The target is a bacterial acyl-CoA dehydrogenase family protein, possibly one domain of it.

Target sequence: MTVLDHFRPTVAAAALGLARRALDESLTRTRTRTVQGAPLADLQMVQGHLADMALDIDAAALLTYRAAWAKDQGAPRITREAAMAKLHATEAAQRVIDQAVQLHGGDGVRRGSVVESLYRDIRALRIYEGASDVQRVVIARSL

Starting nanobody binder, numbered sequentially along the chain: QVQLQESGGGLVQPGGSLRLSCAASGTDVSRNAMGWYRQAPGKERELVASILTLGDTDYAESVEGRFTISRDNVKNTLYLQMNSLKPEDTAMYYCRDFWYGSWGQGTQVTVSS

Structure prediction before any mutation:
């Protein structure tokens, strides 16, 4: 988060932050919740889900950094890079948060929980962007 | 049923300040992402500020550093503090609840000499 903490907030950076929080909550949950005497994190299926979440977050971070770097280099237009970062970060964050809800079971849908709040917020960010298809059109037009 | 009522608009000189309020019912401003939009004559509505459920805020470049979004959970009210106002800020301002997609009726802000 250190590099992103120094940029002005954008929809991509906001989505990334939501996803990172969802992973942090899931790591805590799966390391402290047990099934049949062992932490959930010891199950290979859970490990796979956590890995996929981490991968989505890293990919979103790289696209977000690329857009910020291009702007810092004085590129006259960063429309393609910004659209890619927004589209990917919001869709990746949705996948990460959906998985976080699953890993929390019934607690993940409890009103007022952190994970429930993250779910509401990612939906709001997707509304801000309009349909994901709008970002796809922007990208396509820039090829 | 969600109802949003904006207030606090008015006529103000350039460089002045206003605080807009959005009283909400049927939704909890602390549990849903909320935003302020504005619409100048002949233009489309644009998002100027948003606040997420966990408190993160975002602003349009045109208002960054001058506007502050906040909320009062006890009063169930969303605010927009607008400082260093410019004639370009003249618009109808709308409150929006992003979970339900509801809009308020708007409050007029006019910045002129």
């Amino acid at each position: 988060m250190t590099v992103l903490d120094h940029f002005r907030p954008t929809v991509a950076a906001a989505a990334l932050g939501l996803a990172r929080r969802a992973l942090d909550e899931s790591l805590t949950r799966t390391r402290t919740r047990t099934v049949q005497g062992a932490p959930l994190a010891d199950l290979q299926m859970v490990q796979g889900h956590l890995a996929d979440m981490a991968l989505d977050i890293d990919a979103a971070a790289l696209l977000t950094y690329r857009a910020a770097w291009a702007k810092d280099q004085g590129a006259p237009r960063i429309t393609r890079e910004a659209a890619m970062a927004k589209l990917h970060a919001t869709e990746a964050a949705q996948r990460v948060i959906d998985q976080a809800v699953q890993l929390h079971g019934g607690d993940g849908v409890r009103r007022g929980s952190v994970v429930e709040s993250l779910y509401r917020d990612i939906r709001a960010l997707r509304i801000y962007e309009g349909a994901s298809d709008v970002q796809r059109v922007v990208i396509a037009r820039s090829l | 049923q969600v109802q949003l009522q904006e207030s606090g608009g008015g006529l103000v000189q350039p460089g002045g300040s206003l605080r807009l309020s959005c009283a909400a019912s049927g939704t909890d401003v602390s549990r849903n992402a909320m935003g302020w939009y504005r619409q100048a004559p002949g233009k489309e509505r644009e998002l100027v500020a948003s606040i997420l459920t966990l408190g993160d805020t975002d602003y349009a470049e045109s208002v960054e550093g001058r506007f502050t979004i906040s909320r009062d959970n006890v009063k169930n009210t969303l605010y927009l503090q607008m400082n260093s106002l410019k004639p370009e800020d003249t618009a109808m301002y709308y409150c929006r609840d992003f979970w339900y997609g509801s809009w308020g009726q708007g409050t007029q802000v006019t910045v002129s000499s």

Every structure and binding outcome here is a computed prediction, not a measurement.

## Trial 1: D28W and R96W

Assuming the binder acquires D28W and R96W, the complex is predicted to be far less stable. Its Asp28 in CDR1 has no steady contact, and Arg96 in CDR3 only grazes the target's Ile127. The variant cannot be placed reliably, and these sparse contacts do not explain the loss.

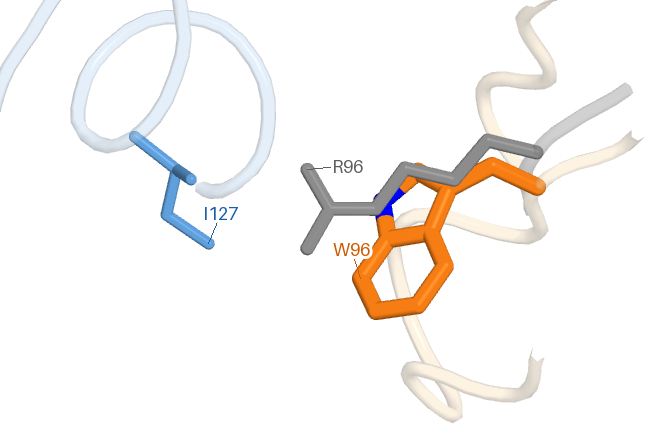
R96W beside Ile127, with the old side chain gray, the new one orange and the target blue. Each close-up shows one of several predicted models, with close polar atoms joined by dashes; a bond that most other predictions lack is treated as absent in the text.

## Trial 2: R31K and W99F

With R31K and W99F, predicted binding is much weaker than the baseline's. The binder's Arg31 lies against the target's like-charged Arg111, while Trp99 rests on target Tyr119, Arg120 and Arg123. No dependable pose emerges. Lysine keeps the charge mismatch, and phenylalanine may cover too little of that patch.

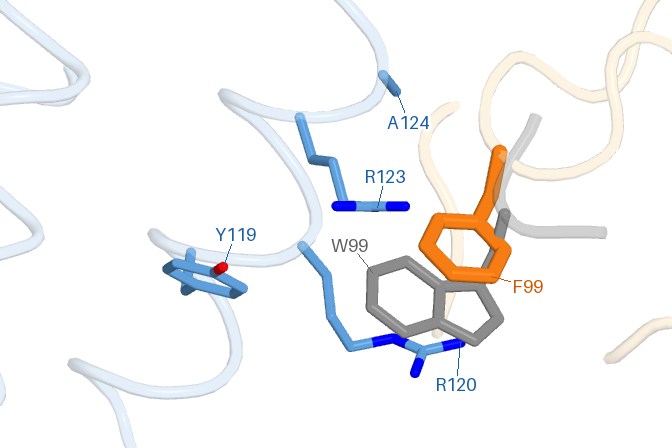
W99F with target Tyr119, Arg120 and Arg123.

## Trial 3: L54V and W99I

For L54V with W99I, the predicted effect on binding is unfavorable. The binder's Leu54 in CDR2 sits against target Ser117 and Leu118. The variant's placement is uncertain, but both side chains shrink, and isoleucine lacks the flat ring that lets tryptophan lie against arginines.

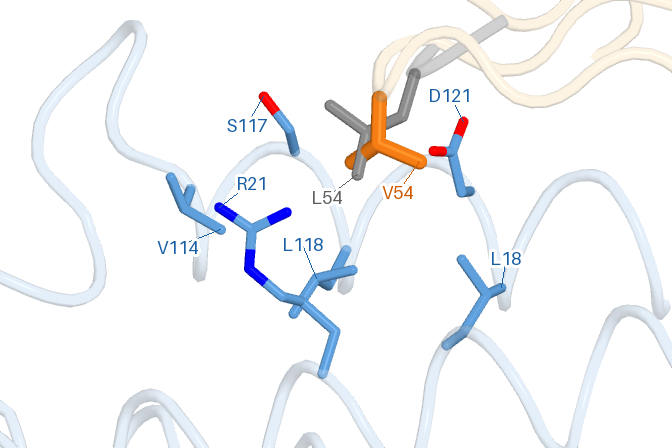
L54V with target Ser117, Leu118 and Asp121.

## Trial 4: A33L and S50G

What A33L and S50G produce is much weaker predicted binding. The binder's Ala33 brushes target Asp121 and Ala124, and Ser50 brushes target Tyr128. Without a trustworthy pose, we can only suggest that leucine crowds the interface or glycine loosens the base of CDR2.

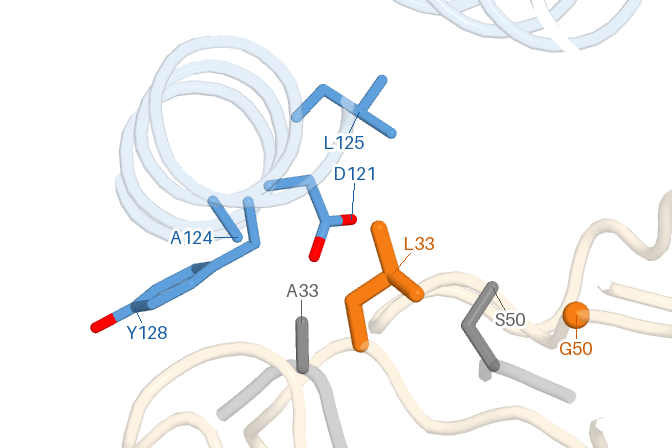
A33L and S50G with target Asp121, Ala124 and Tyr128.

## Trial 5: S50I and D56I

If the binder takes S50I and D56I, the complex is expected to be more stable. Ile50 packs against the target's Tyr128, which serine hardly reached. Ile56 lightly meets target Ala14 and Leu18, where aspartate had no steady partner. The binder's Leu52 also gains contact with target Leu18, and its Leu54 backbone hydrogen-bonds to target Asp121. Nonpolar side chains probably suit this greasy surface, and both swaps enter the baseline.

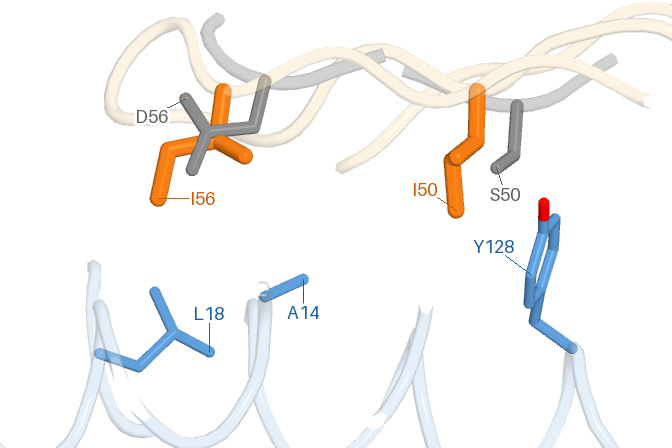
S50I and D56I with target Ala14, Leu18 and Tyr128.

## Trial 6: A33L and T53R

The variant carrying A33L and T53R is modelled as binding far more weakly than the baseline. The binder's Thr53 hydrogen-bonds to target Asp121 and the backbone of target Ser117. No reliable pose remains. Arginine complements aspartate in charge but may be too long here, and Leu33 is again a suspect.

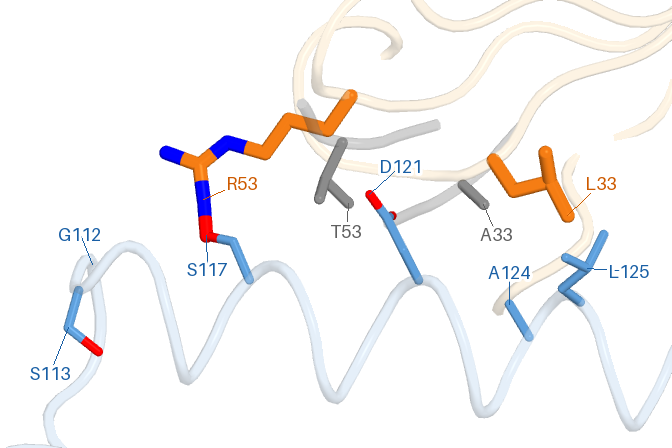
T53R and A33L with target Ser117, Asp121 and Ala124.

## Trial 7: T53N and D58R

The computed verdict on T53N with D58R is strongly unfavorable. These swaps replace the binder's Thr53, anchored on target Asp121, and Asp58, which hydrogen-bonds to target Tyr128. The new arrangement is unresolved, but changing side-chain length could upset either set of bonds.

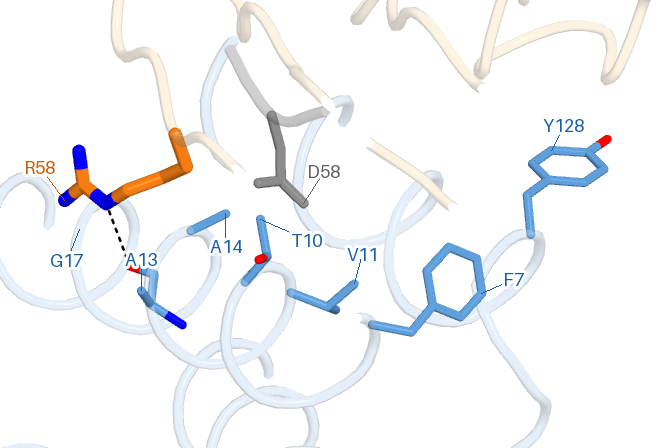
D58R with target Thr10, Ala14 and Tyr128.

## Trial 8: L54V and D58N

L54V and D58N together yield tighter predicted binding. Val54 gives up leucine's packing on target Ser117 and Leu118 but keeps the backbone bond to target Asp121. Asn58 retains the hydrogen bond to target Tyr128, packs against it, and bonds to the backbone of target Pro9. Unlike aspartate, its amide can donate a hydrogen bond, which may explain the gain. Both swaps are kept, and valine's acceptability here casts suspicion on W99I in trial 3.

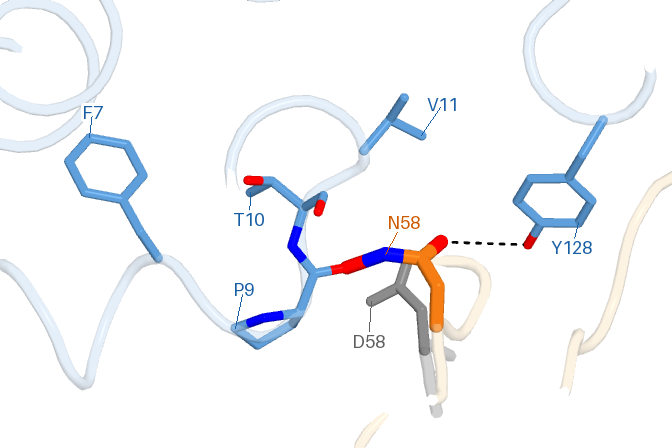
D58N with target Pro9, Thr10 and Tyr128.

## Trial 9: T53L and F98R

Given T53L and F98R, the modelled complex is far less stable. The binder's Phe98 nestles against target Ala124, Ile127 and Tyr128. The variant has no convincing placement, plausibly because arginine brings charge to that nonpolar patch while leucine removes the hydroxyl facing target Asp121.

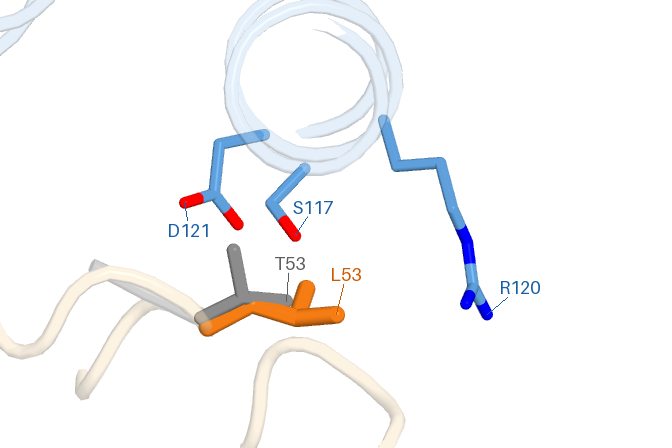
T53L with target Ser117, Arg120 and Asp121.

## Trial 10: V54K and R96V

For the V54K and R96V variant, predicted binding falls well below the baseline's. The binder's Val54 holds target Asp121 through its backbone, and Arg96 only skims target Ile127. With no secure pose, the contacts offer little explanation, though Arg96 might help shape CDR3.

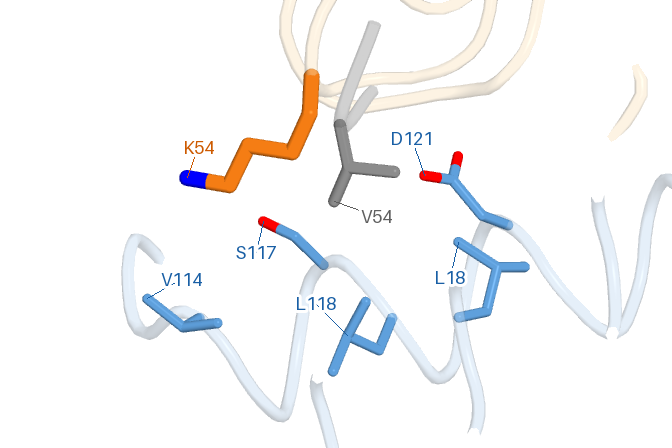
V54K with target Leu18, Leu118 and Asp121.

## Trial 11: I50L and V54W

I50L with V54W receives a strongly unfavorable prediction. The binder's Ile50 fits against target Ala124 and Tyr128, and the variant's position is uncertain. Leucine branches differently and may fit poorly, or tryptophan's bulk may displace the binder's backbone from target Asp121.

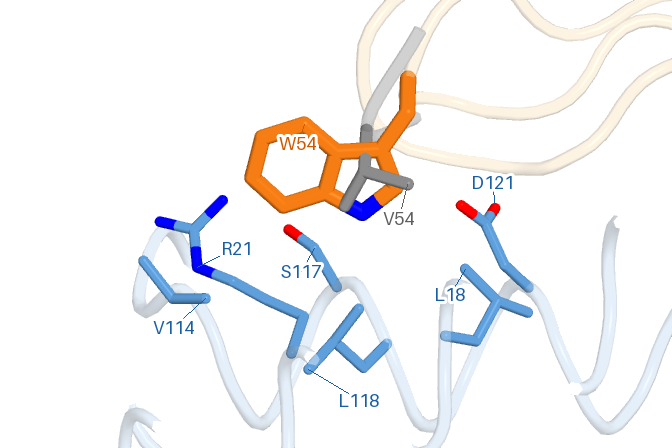
V54W with target Leu18, Leu118 and Asp121.

## Trial 12: I50V and Y59L

What I50V and Y59L bring is tighter predicted binding. Val50 stays against target Tyr128 but no longer packs on target Ala124. Leu59 has no steady contact, whereas tyrosine grazed target Pro9 and Tyr128. These lost contacts do not explain the gain, though smaller side chains may let CDR2 settle better. Both swaps join the baseline.

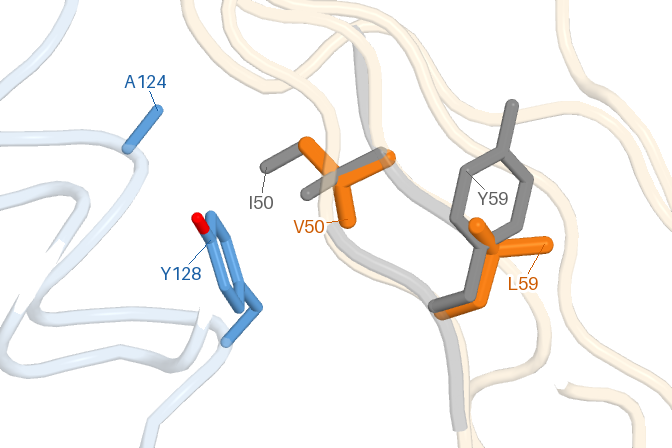
I50V and Y59L with target Ala124 and Tyr128.

## Trial 13: V50I and T53N

Should the binder acquire V50I and T53N, the complex is predicted to be much less stable. Ile50 still meets target Tyr128. Asn53 keeps the backbone bond to target Asp121, but its side chain turns from that residue to target Ser117. The binder gains packing on target Leu125 and Thr10, while its Ile56 leaves target Gly17. Since earlier baselines accommodate Ile50, losing threonine's grip on Asp121 is the likelier cause.

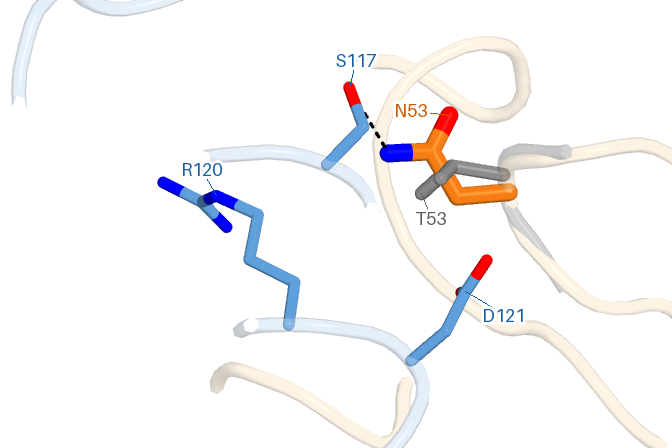
T53N with target Ser117 and Asp121.

## Trial 14: L52E and T57G

With L52E and T57G, computed binding is far weaker than the baseline's. Glu52 hydrogen-bonds to target Tyr128, but loses leucine's packing on target Leu18 and puts negative charge beside target Asp121. Gly57 loses a faint touch on target Pro9. The binder's Ile56 also leaves target Ala14 and Gly17, and Asn58 loses the baseline's bond to the target's Thr10 backbone. Repulsion, a floppier loop, or both could be responsible.

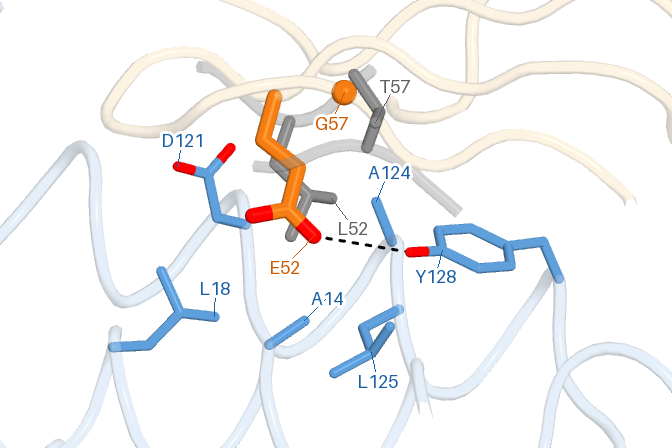
L52E and T57G with target Leu18, Asp121 and Tyr128.

## Trial 15: F98H and W99R

The predicted effect of F98H with W99R is strongly unfavorable. His98 keeps target Ala124 and Tyr128 but loses Ile127. Arg99 abandons tryptophan's packing on target Arg120 and Arg123 and approaches the like-charged target Arg111. The binder's Asn58 also loses its bonds to target Thr10 and Tyr128. Reduced packing and added repulsion probably combine.

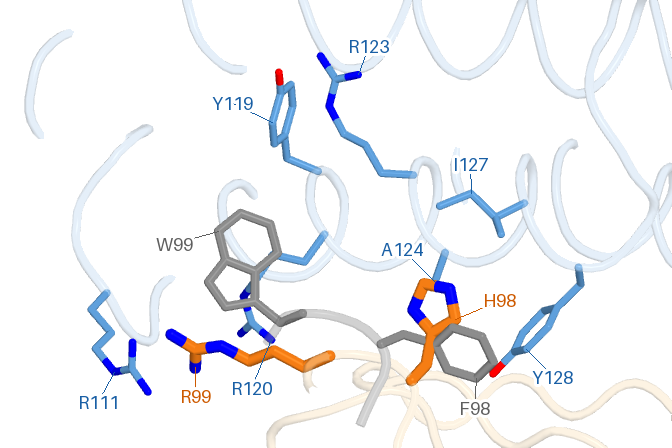
W99R and F98H with target Arg111, Arg120, Arg123 and Ile127.

## Trial 16: R31W and V54Y

R31W and V54Y produce much weaker predicted binding. Trp31 keeps contact with target Arg111 without the charge mismatch. Tyr54 packs on target Val114 and Leu118 and bonds to Val114's backbone, but loses valine's backbone bond to target Asp121. The binder's Ile56 leaves target Ala14 and Gly17, and Asn58 releases target Thr10. The larger ring may pull CDR2 out of position, although Trp31 could contribute.

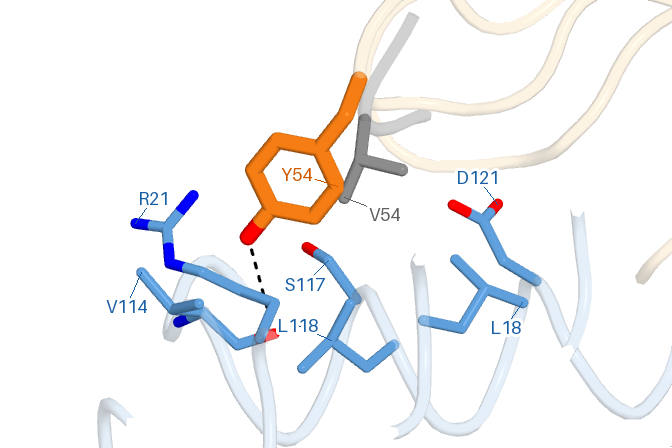
V54Y with target Val114, Leu118 and Asp121.

## The resulting design

The best design comes from trial 12 and carries S50V, L54V, D56I, D58N and Y59L. Its interface is confidently modelled, and its predicted binding is far stronger than the starting design's.

Final sequence: QVQLQESGGGLVQPGGSLRLSCAASGTDVSRNAMGWYRQAPGKERELVAVILTVGITNLAESVEGRFTISRDNVKNTLYLQMNSLKPEDTAMYYCRDFWYGSWGQGTQVTVSS

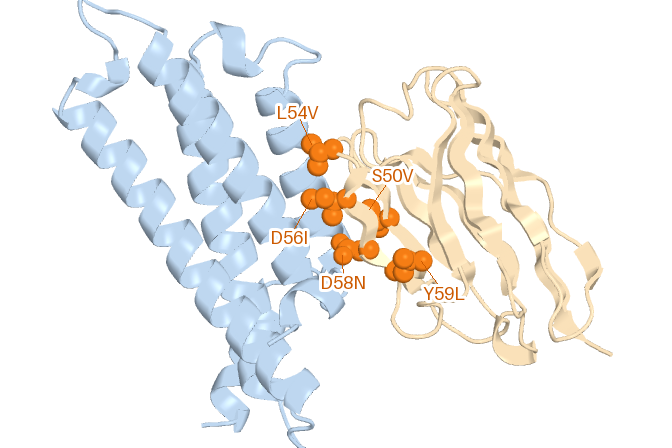
The final complex, with the target pale blue, the binder pale orange and the changed side chains as orange spheres.

## What this target wants

Because every trial pairs two swaps, preferences at single positions remain inferences. The predictions favor a compact, largely nonpolar CDR2 against the target's helices. Binder Val50, alongside framework Leu47, covers target Tyr128, while Leu52 meets target Leu18 and Ile56 meets target Ala14 and Gly17. Polar groups are favored where they have partners: binder Thr53 and the Val54 backbone hold target Asp121, and Asn58 links target Tyr128 to the Thr10 backbone.

In CDR3, the predictions favor aromatics, with Phe98 on target Ala124, Ile127 and Tyr128, and Trp99 on target Arg120 and Arg123. In CDR1, Asn32 keeps its hydrogen bond to target Arg120.

The predictions argue against replacing binder Thr53, Phe98 or Trp99, adding bulk at 33, or putting lysine or a large ring at 54. They also discourage new negative charge beside target Asp121 and new positive charge near target Arg111, and they favor no local gain that pulls CDR2 away from its other contacts.